Nanobody design against a PIN family toxin component

The target is a putative toxin component of a toxin-antitoxin system, from the PIN family.

Target sequence: MIRAVIDTNIIISGLFWRGLPKQVFEAVIEGRFVALTSQALLDELYDALNQNKFAANFAAIEMTADRFMNRYGTIVEQVESSEVPFDVIRDPKDRAVLGCAIGGNADCIVSGDKDLLVLKSYEGIPILTAAQFLQRLEET

The binder is a 114-residue nanobody, starting from: QVQLVESGGGLVQAEGSLRLSCLVSGDGFSNHPIGWYRQAPGKQREFVARIRDERHIIYADSVRGRFTISKDNSKKTLYLQMGSLQPEDTAVYYCRLPPRESYWGQGTQVTVSS

The predicted pose of the binder on its target:
């Protein structure tokens, strides 16, 4: 079964809006692959979901950030993250994605972030768009 | 505190074989990914292989099919069996336990002559 790290923005986008991120999010919920996370990524997701700009989105789906995080935390596999040098990528949130993937020995990373995608891979771990990842899931 | 000691390097002719070992002291060996990296003169350090367990092994494209990573939890030892060695495999080889290591040790020198 594929083990993948999903960038925070794909989870947020998939939670609230239609599109390829939604299909990735649904694949997490359905257990079609092992979604890896770390404490840093869980903290980032929680902080982002608590921004006021998502209040209407949560109301529309009759959910709260706390309820979502409690459920999501039972679905994903939490791993100990690896340290990633700042000269690999400057954004600490992107380094957290890379660190989770190394610490969990992920098969791939799923992101829409151009700074991550330009790397193409990191220490044997390919970095895929949502479309590329969904295609890989269909082939397995 | 975790310490990692690499050994098994040496001089070998092209198409030859070597087996590297990395002895790990401290906690965490059995439950964390551990891997091999290498650095050739004048080049950046590069990933070679990483293992969590027998079902979760990743190789760099340049070594897939020629190198085999393994570990022995009872001996706390990581191995790299290197076959079909080529001159471009010449490097200092390092082991690393990613969650626990921010420093690189002395490594073990592998030199492949043509």
């Amino acid at each position: 079964m594929i083990r993948a790290v999903i960038d925070t923005n794909i989870i947020i986008s998939g939670l609230f809006w239609r599109g390829l991120p939604k299909q990735v999010f649904e694949a997490v919920i359905e257990g079609r692959f092992v979604a890896l996370t770390s404490q840093a990524l869980l903290d980032e997701l929680y902080d982002a979901l608590n921004q006021n700009k998502f209040a209407a989105n949560f109301a529309a789906i009759e959910m709260t950030a706390d309820r979502f995080m409690n459920r999501y935390g039972t679905i994903v596999e939490q791993v100990e993250s690896s340290e990633v040098p700042f000269d690999v990528i400057r954004d600490p949130k992107d380094r957290a994605v890379l660190g989770c993937a190394i610490g969990g020995n992920a098969d791939c990373i799923v992101s829409g972030d151009k700074d991550l995608l330009v790397l193409k891979s990191y220490e044997g771990i390919p970095i895929l768009t949502a479309a590329q990842f969904l295609q890989r899931l269909e082939e397995t | 505190q975790v310490q990692l000691v690499e050994s098994g390097g040496g001089l070998v002719q092209a198409e030859g074989s070597l087996r590297l070992s990395c002895l790990v002291s401290g906690d965490g060996f059995s439950n964390h990914p551990i891997g091999w990296y290498r650095q050739a003169p004048g080049k950046q350090r590069e990933f070679v292989a990483r293992i969590r367990d027998e079902r979760h092994i990743i190789y760099a494209d340049s070594v897939r099919g020629r190198f085999t990573i393994s570990k022995d939890n009872s001996k706390k030892t990581l191995y790299l069996q290197m076959g079909s060695l080529q001159p471009e495999d010449t490097a200092v080889y390092y082991c690393r336990l990613p969650p626990r290591e921010s420093y690189w040790g002395q490594g073990t020198q592998v030199t492949v002559s043509s």

Residues are numbered sequentially along each chain, not by an antibody scheme. The site on the target comprises a loop from Glu80 to Glu83, a helix end from Ile102 to Gly104, the following loop around Asn105, a loop from Glu123 to Ile125, and Arg3 on a strand. All structures and outcomes here are model predictions, and none is an experimental result. Each step starts from the best design so far, called the parent, and is compared with it.

Step 1. The interaction made by the Pro33Ser variant is predicted to be far weaker than the parent's. In CDR1, Pro33 rests against the target's Gly103 and Asn105, whereas the serine variant cannot be placed reliably. The ring probably supplies both a close fit and a stiff backbone. Proline stays.

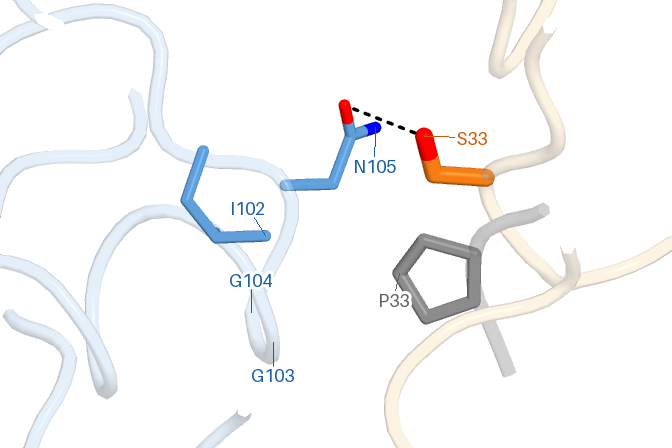
Pro33Ser beside the target's Gly103 and Asn105, with the old side chain gray, the new one orange and target residues blue. Each close-up shows one of several predicted models, with close polar atoms joined by dashes; a bond that most other predictions lack is treated as absent in the text.

Step 2. Arg52Asp is expected to weaken binding. Arg52, in CDR2, lies near the target's like-charged Arg3 but forms a salt bridge with its Glu77. Aspartate is shorter and reverses the charge, and the variant finds no dependable pose, so what the arginine offers seems to outweigh any repulsion. The parent stands.

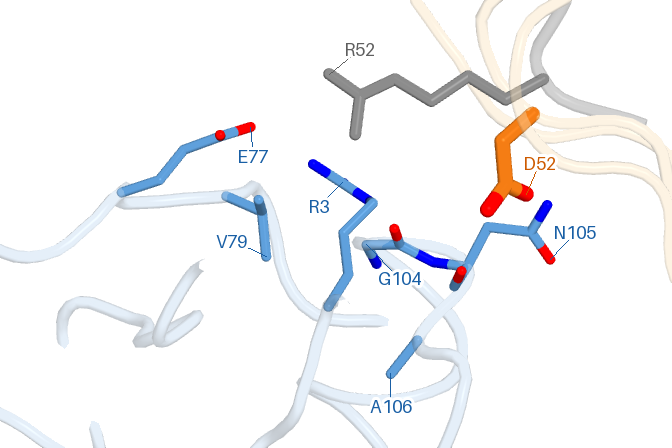
Arg52Asp laid onto the parent's pose, near the target's Arg3, Glu77 and Asn105.

Step 3. Introducing Ile58Val lowers the predicted affinity. This CDR2 isoleucine lies against the target's Asn105 and Gly124, and with valine the binder's placement becomes uncertain. Being one carbon shorter, valine may fill that space less well. Isoleucine is retained.

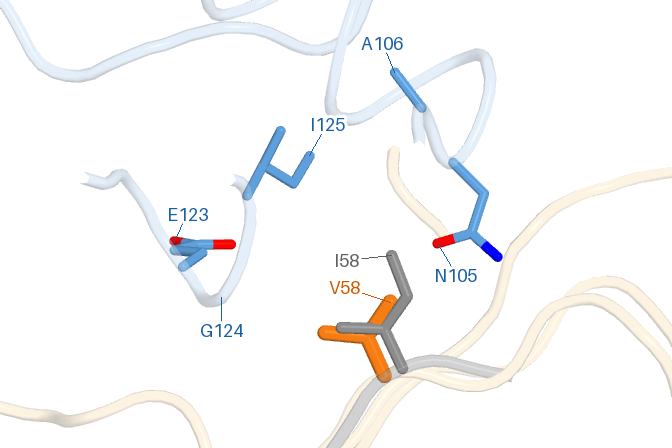
Ile58Val near the target's Asn105 and Gly124.

Step 4. With Pro99Ser, modelled binding improves. Pro99, in CDR3, leans on the target's Glu80, while Ser99 makes a backbone-to-backbone hydrogen bond with the target's Glu83. Replacing proline frees a backbone NH and loosens the loop, which may allow this pairing. The binder's Arg96 also gains a hydrogen bond to the target's Ser82, although His32 and Arg100 lose their contacts with the target's Glu80. This variant becomes the parent.

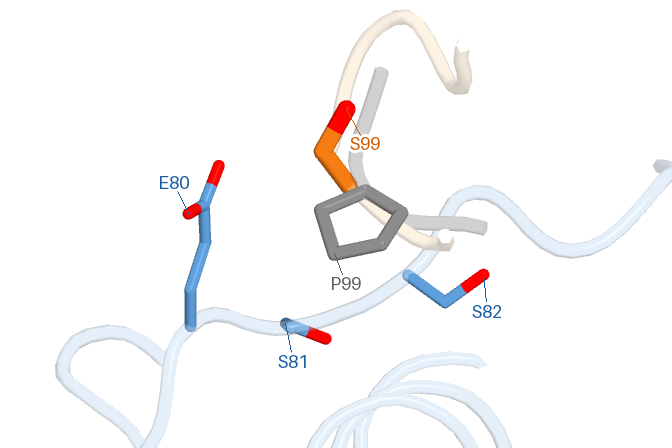
Pro99Ser beside the target's Glu80, Ser81 and Ser82.

Step 5. If Pro33Asn is introduced, binding is predicted to weaken sharply. Proline here covers the target's Gly103, Gly104 and Asn105, and the asparagine variant has no trustworthy pose. Two polar replacements now behave alike, suggesting that this glycine-rich surface suits a compact, nonpolar ring. The change is dropped.

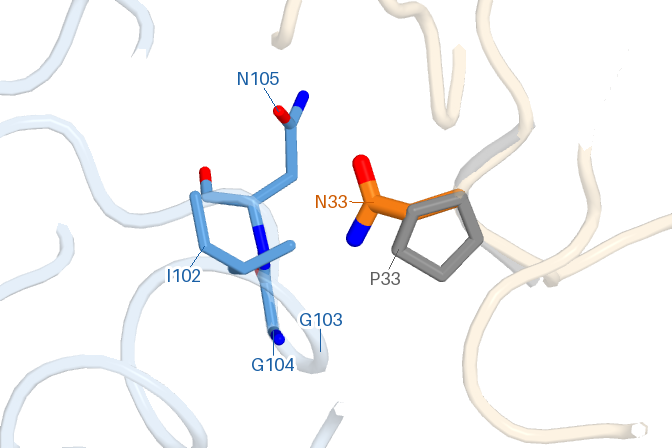
Pro33Asn laid onto the parent's pose, against the target's Gly103, Gly104 and Asn105.

Step 6. The Pro98Ile variant's computed interaction gains strength over the parent's. Both CDR3 residues touch the target's Ile102, but isoleucine may match that hydrophobic partner better while freeing the backbone. The binder's Ser99 and Arg100 gain backbone hydrogen bonds to the target's Ser82 and Glu83, respectively. In exchange, Arg96 loses its bonds to those two residues, and Arg50 its salt bridge with the target's Glu123. Ile98 is carried forward.

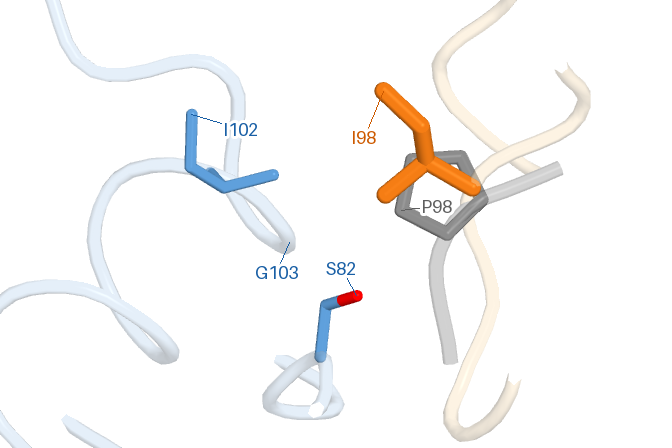
Pro98Ile near the target's Ser82, Ile102 and Gly103.

Step 7. Ser102Thr is expected to weaken binding. At this CDR3 position, serine and threonine both only graze the target's Ser82, so the contacts do not explain the loss. The binder keeps Ser102.

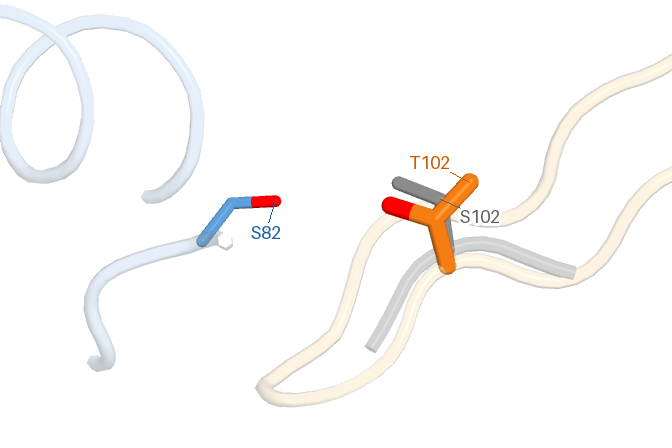
Ser102Thr beside the target's Ser82.

Step 8. Introducing His32Arg raises the predicted affinity. In the parent, this CDR1 histidine hydrogen-bonds to the target's Glu80, and arginine turns that contact into a salt bridge. A long, positively charged side chain is a natural partner for the carboxylate and likely accounts for the gain. The binder's Arg96 also recovers its hydrogen bond to the target's Ser82. Arg32 joins the parent.

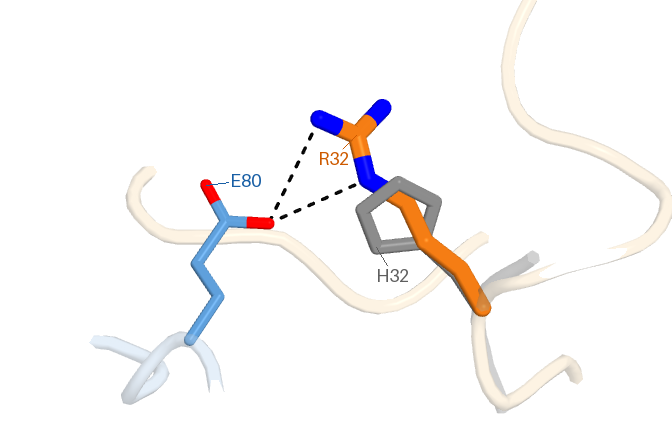
His32Arg beside the target's Glu80.

Step 9. With Glu101Asp, modelled binding is essentially unaffected. Either acid at this CDR3 position sits near the target's Glu83, so shortening the side chain leaves the like charges close together. Glu101 remains.

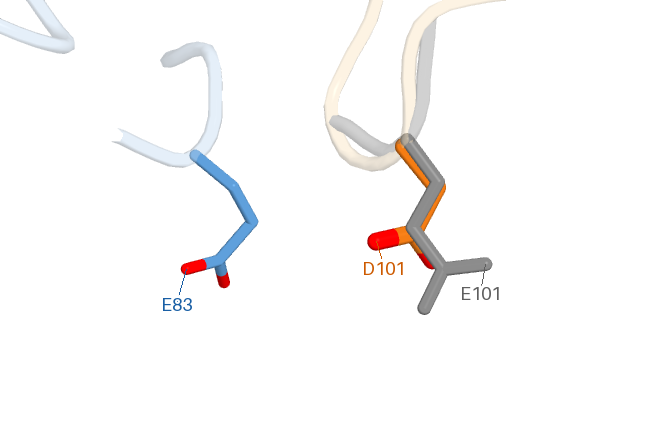
Glu101Asp near the target's Glu83.

Step 10. If Asn31Thr is introduced, predicted binding stays about the same. Neither side chain at this CDR1 position makes lasting contact with the target, which fits the neutral result. The parent is unchanged.

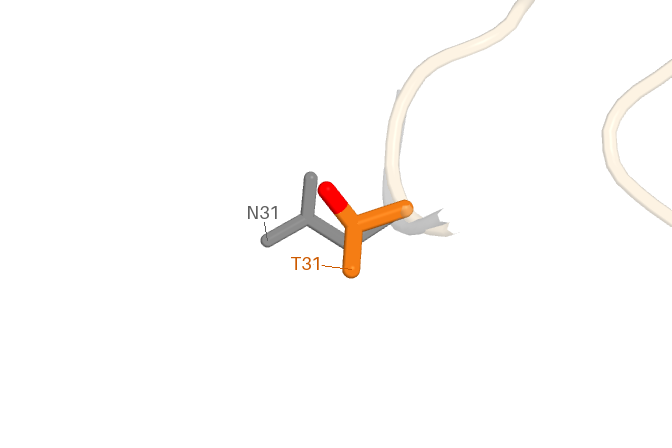
Asn31Thr, with no target residue close enough to be drawn.

Step 11. The Ile51Leu/Arg52His variant is predicted to lose strength against the parent. In CDR2, position 51 only brushes the target's Asn105 with either residue. His52 settles against Asn105 and removes the like-charge pairing with the target's Arg3, yet the pair brings no benefit. Losing arginine may be the cause, as in step 2, but the two changes are not separated. Neither is kept.

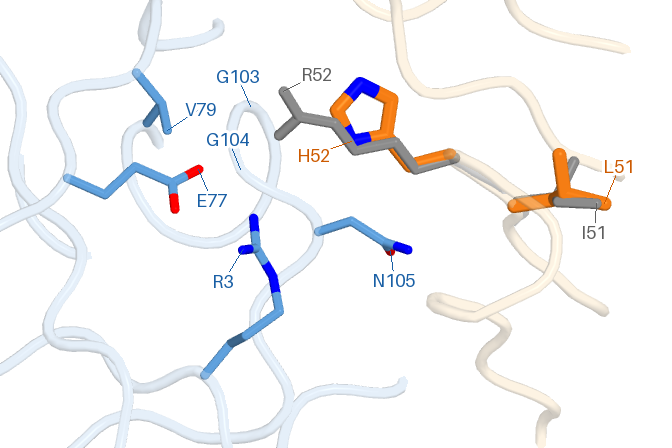
Ile51Leu/Arg52His near the target's Arg3, Glu77 and Asn105.

Step 12. Arg32Asn is expected to weaken binding greatly. The salt bridge with the target's Glu80 gives way to a marginal touch, and the binder's Glu101 moving away from the target's Glu83 does not compensate. Together with step 8, this suggests that position 32 benefits from both reach and positive charge. Arginine stays.

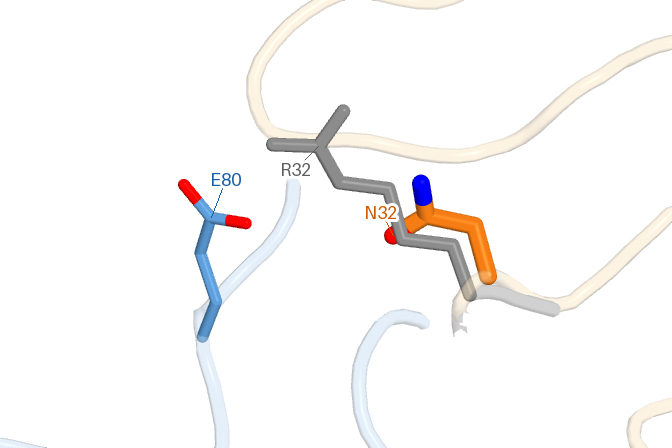
Arg32Asn beside the target's Glu80.

Step 13. Introducing His56Asn/Arg100Thr increases the predicted affinity. In CDR2, His56 lies against the target's Arg3 and makes a backbone hydrogen bond to its Asn105. Asn56 keeps that bond, nestles against Asn105 and adds bonds to its backbone and side chain, as an amide that both donates and accepts can. In CDR3, Thr100 preserves the backbone pairing with the target's Glu83 and bonds to its Glu80 through both backbone and hydroxyl. The binder's Arg52 now rests on the target's Arg3, while Ile58 loses contact with Asn105. Either change could drive the gain, and both pass to the new parent.

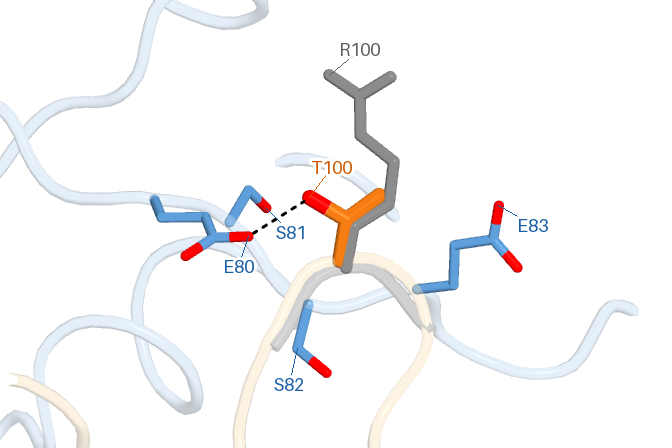
Arg100Thr beside the target's loop from Glu80 to Glu83.

Step 14. With Arg52Gln/Ile98Phe, modelled binding suffers badly. Arg52 lies against the target's Arg3 and Asn105, whereas Gln52 only skims Gly104 and Asn105. Phe98 keeps contact with the target's Ile102 and extends to Ser82. The binder's Arg96 and Ser99 gain hydrogen bonds, but Asn56 loses its bond to the target's Asn105 backbone and Thr100 its pairing with Glu83. Both CDR2 and CDR3 are disturbed, so neither change can be singled out. Both are discarded.

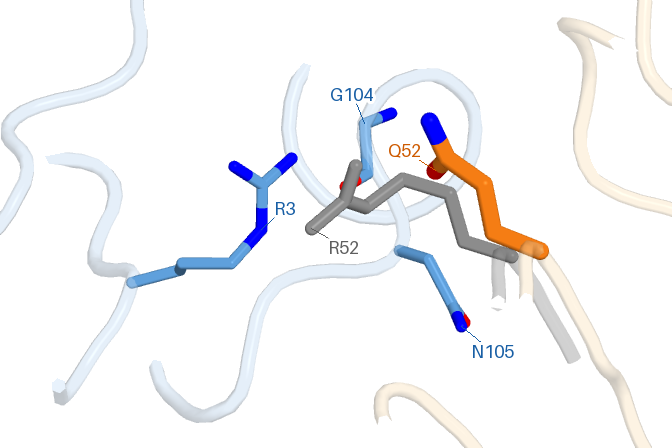
Arg52Gln near the target's Arg3, Gly104 and Asn105.

Step 15. If Arg52Glu is introduced, binding is predicted to weaken greatly. Glutamate might attract the target's Arg3, but it scarcely reaches Arg3, Gly104 or Asn105. Two hydrogen bonds also disappear, from the binder's Asn56 to the target's Asn105 backbone and from the binder's Ser102 to the target's Ser82. Every variant lacking Arg52 fares worse, whether the replacement is acidic or neutral, suggesting that its reach and packing matter more than the nearby like charge. Arg52 is retained.

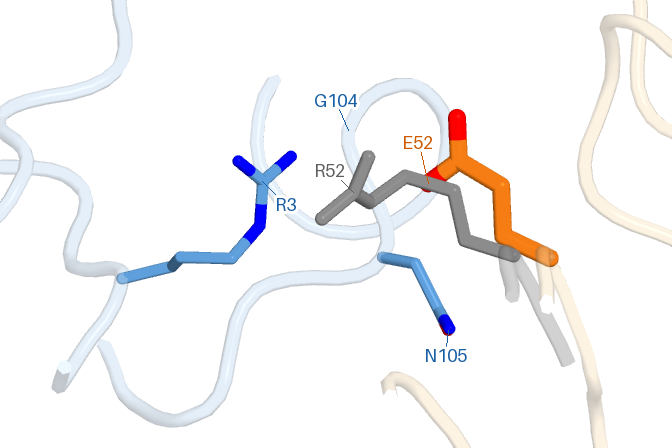
Arg52Glu near the target's Arg3, Gly104 and Asn105.

Step 16. The computed interaction of the Ile57Thr/Ile98Phe variant is far weaker than the parent's. Position 57, in CDR2, hardly meets the target's Asn105 before or after. Phe98 again spans the target's Ser82 and Ile102. The binder's Thr100 shifts its backbone pairing from the target's Glu83 to Ser81, and its Ser102 lets go of Ser82, despite new contacts from Arg50 and Arg96. The bulky ring may push CDR3 out of place, but Phe98 is never tried alone. The parent stands.

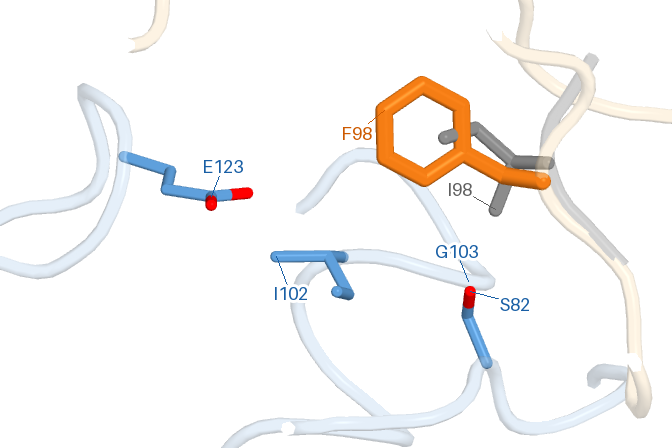
Ile98Phe near the target's Ser82, Ile102, Gly103 and Glu123.

The best design overall comes from step 13 and carries His32Arg/His56Asn/Pro98Ile/Pro99Ser/Arg100Thr. It is predicted to bind far better than the starting nanobody, with a confidently modelled interface.

Final sequence: QVQLVESGGGLVQAEGSLRLSCLVSGDGFSNRPIGWYRQAPGKQREFVARIRDERNIIYADSVRGRFTISKDNSKKTLYLQMGSLQPEDTAVYYCRLISTESYWGQGTQVTVSS

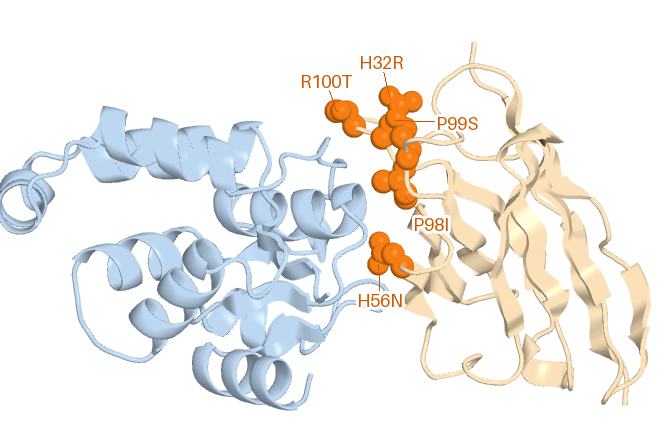
The final complex, with the target pale blue, the binder pale orange and the side chains that differ from the start shown as orange spheres.

Along the target's acidic Glu80 to Glu83 loop, the predictions favor an arginine at binder position 32 to reach Glu80, and a CDR3 whose backbone can hydrogen-bond to the loop. That means Ile98 against the target's Ile102 and Ser99 in place of the two prolines. Around the target's Gly103 to Asn105 and Gly124, they favor close packing from the binder's Pro33, Arg52 and Ile58. The small polar Asn56 and Thr100 are favored as a pair, bonding to the target's Asn105 and Glu80. The binder's Tyr37, Phe47, Arg50 and Arg96 surround the target's Glu123, though none is varied here.

The predictions argue against polar replacements for Pro33, a short neutral residue at 32, replacing Arg52 to relieve its like charge, trimming Ile58, and threonine at binder position 102. Phenylalanine at 98 is suspect, though only from paired changes. Conservative swaps at positions 31 and 101 make little predicted difference.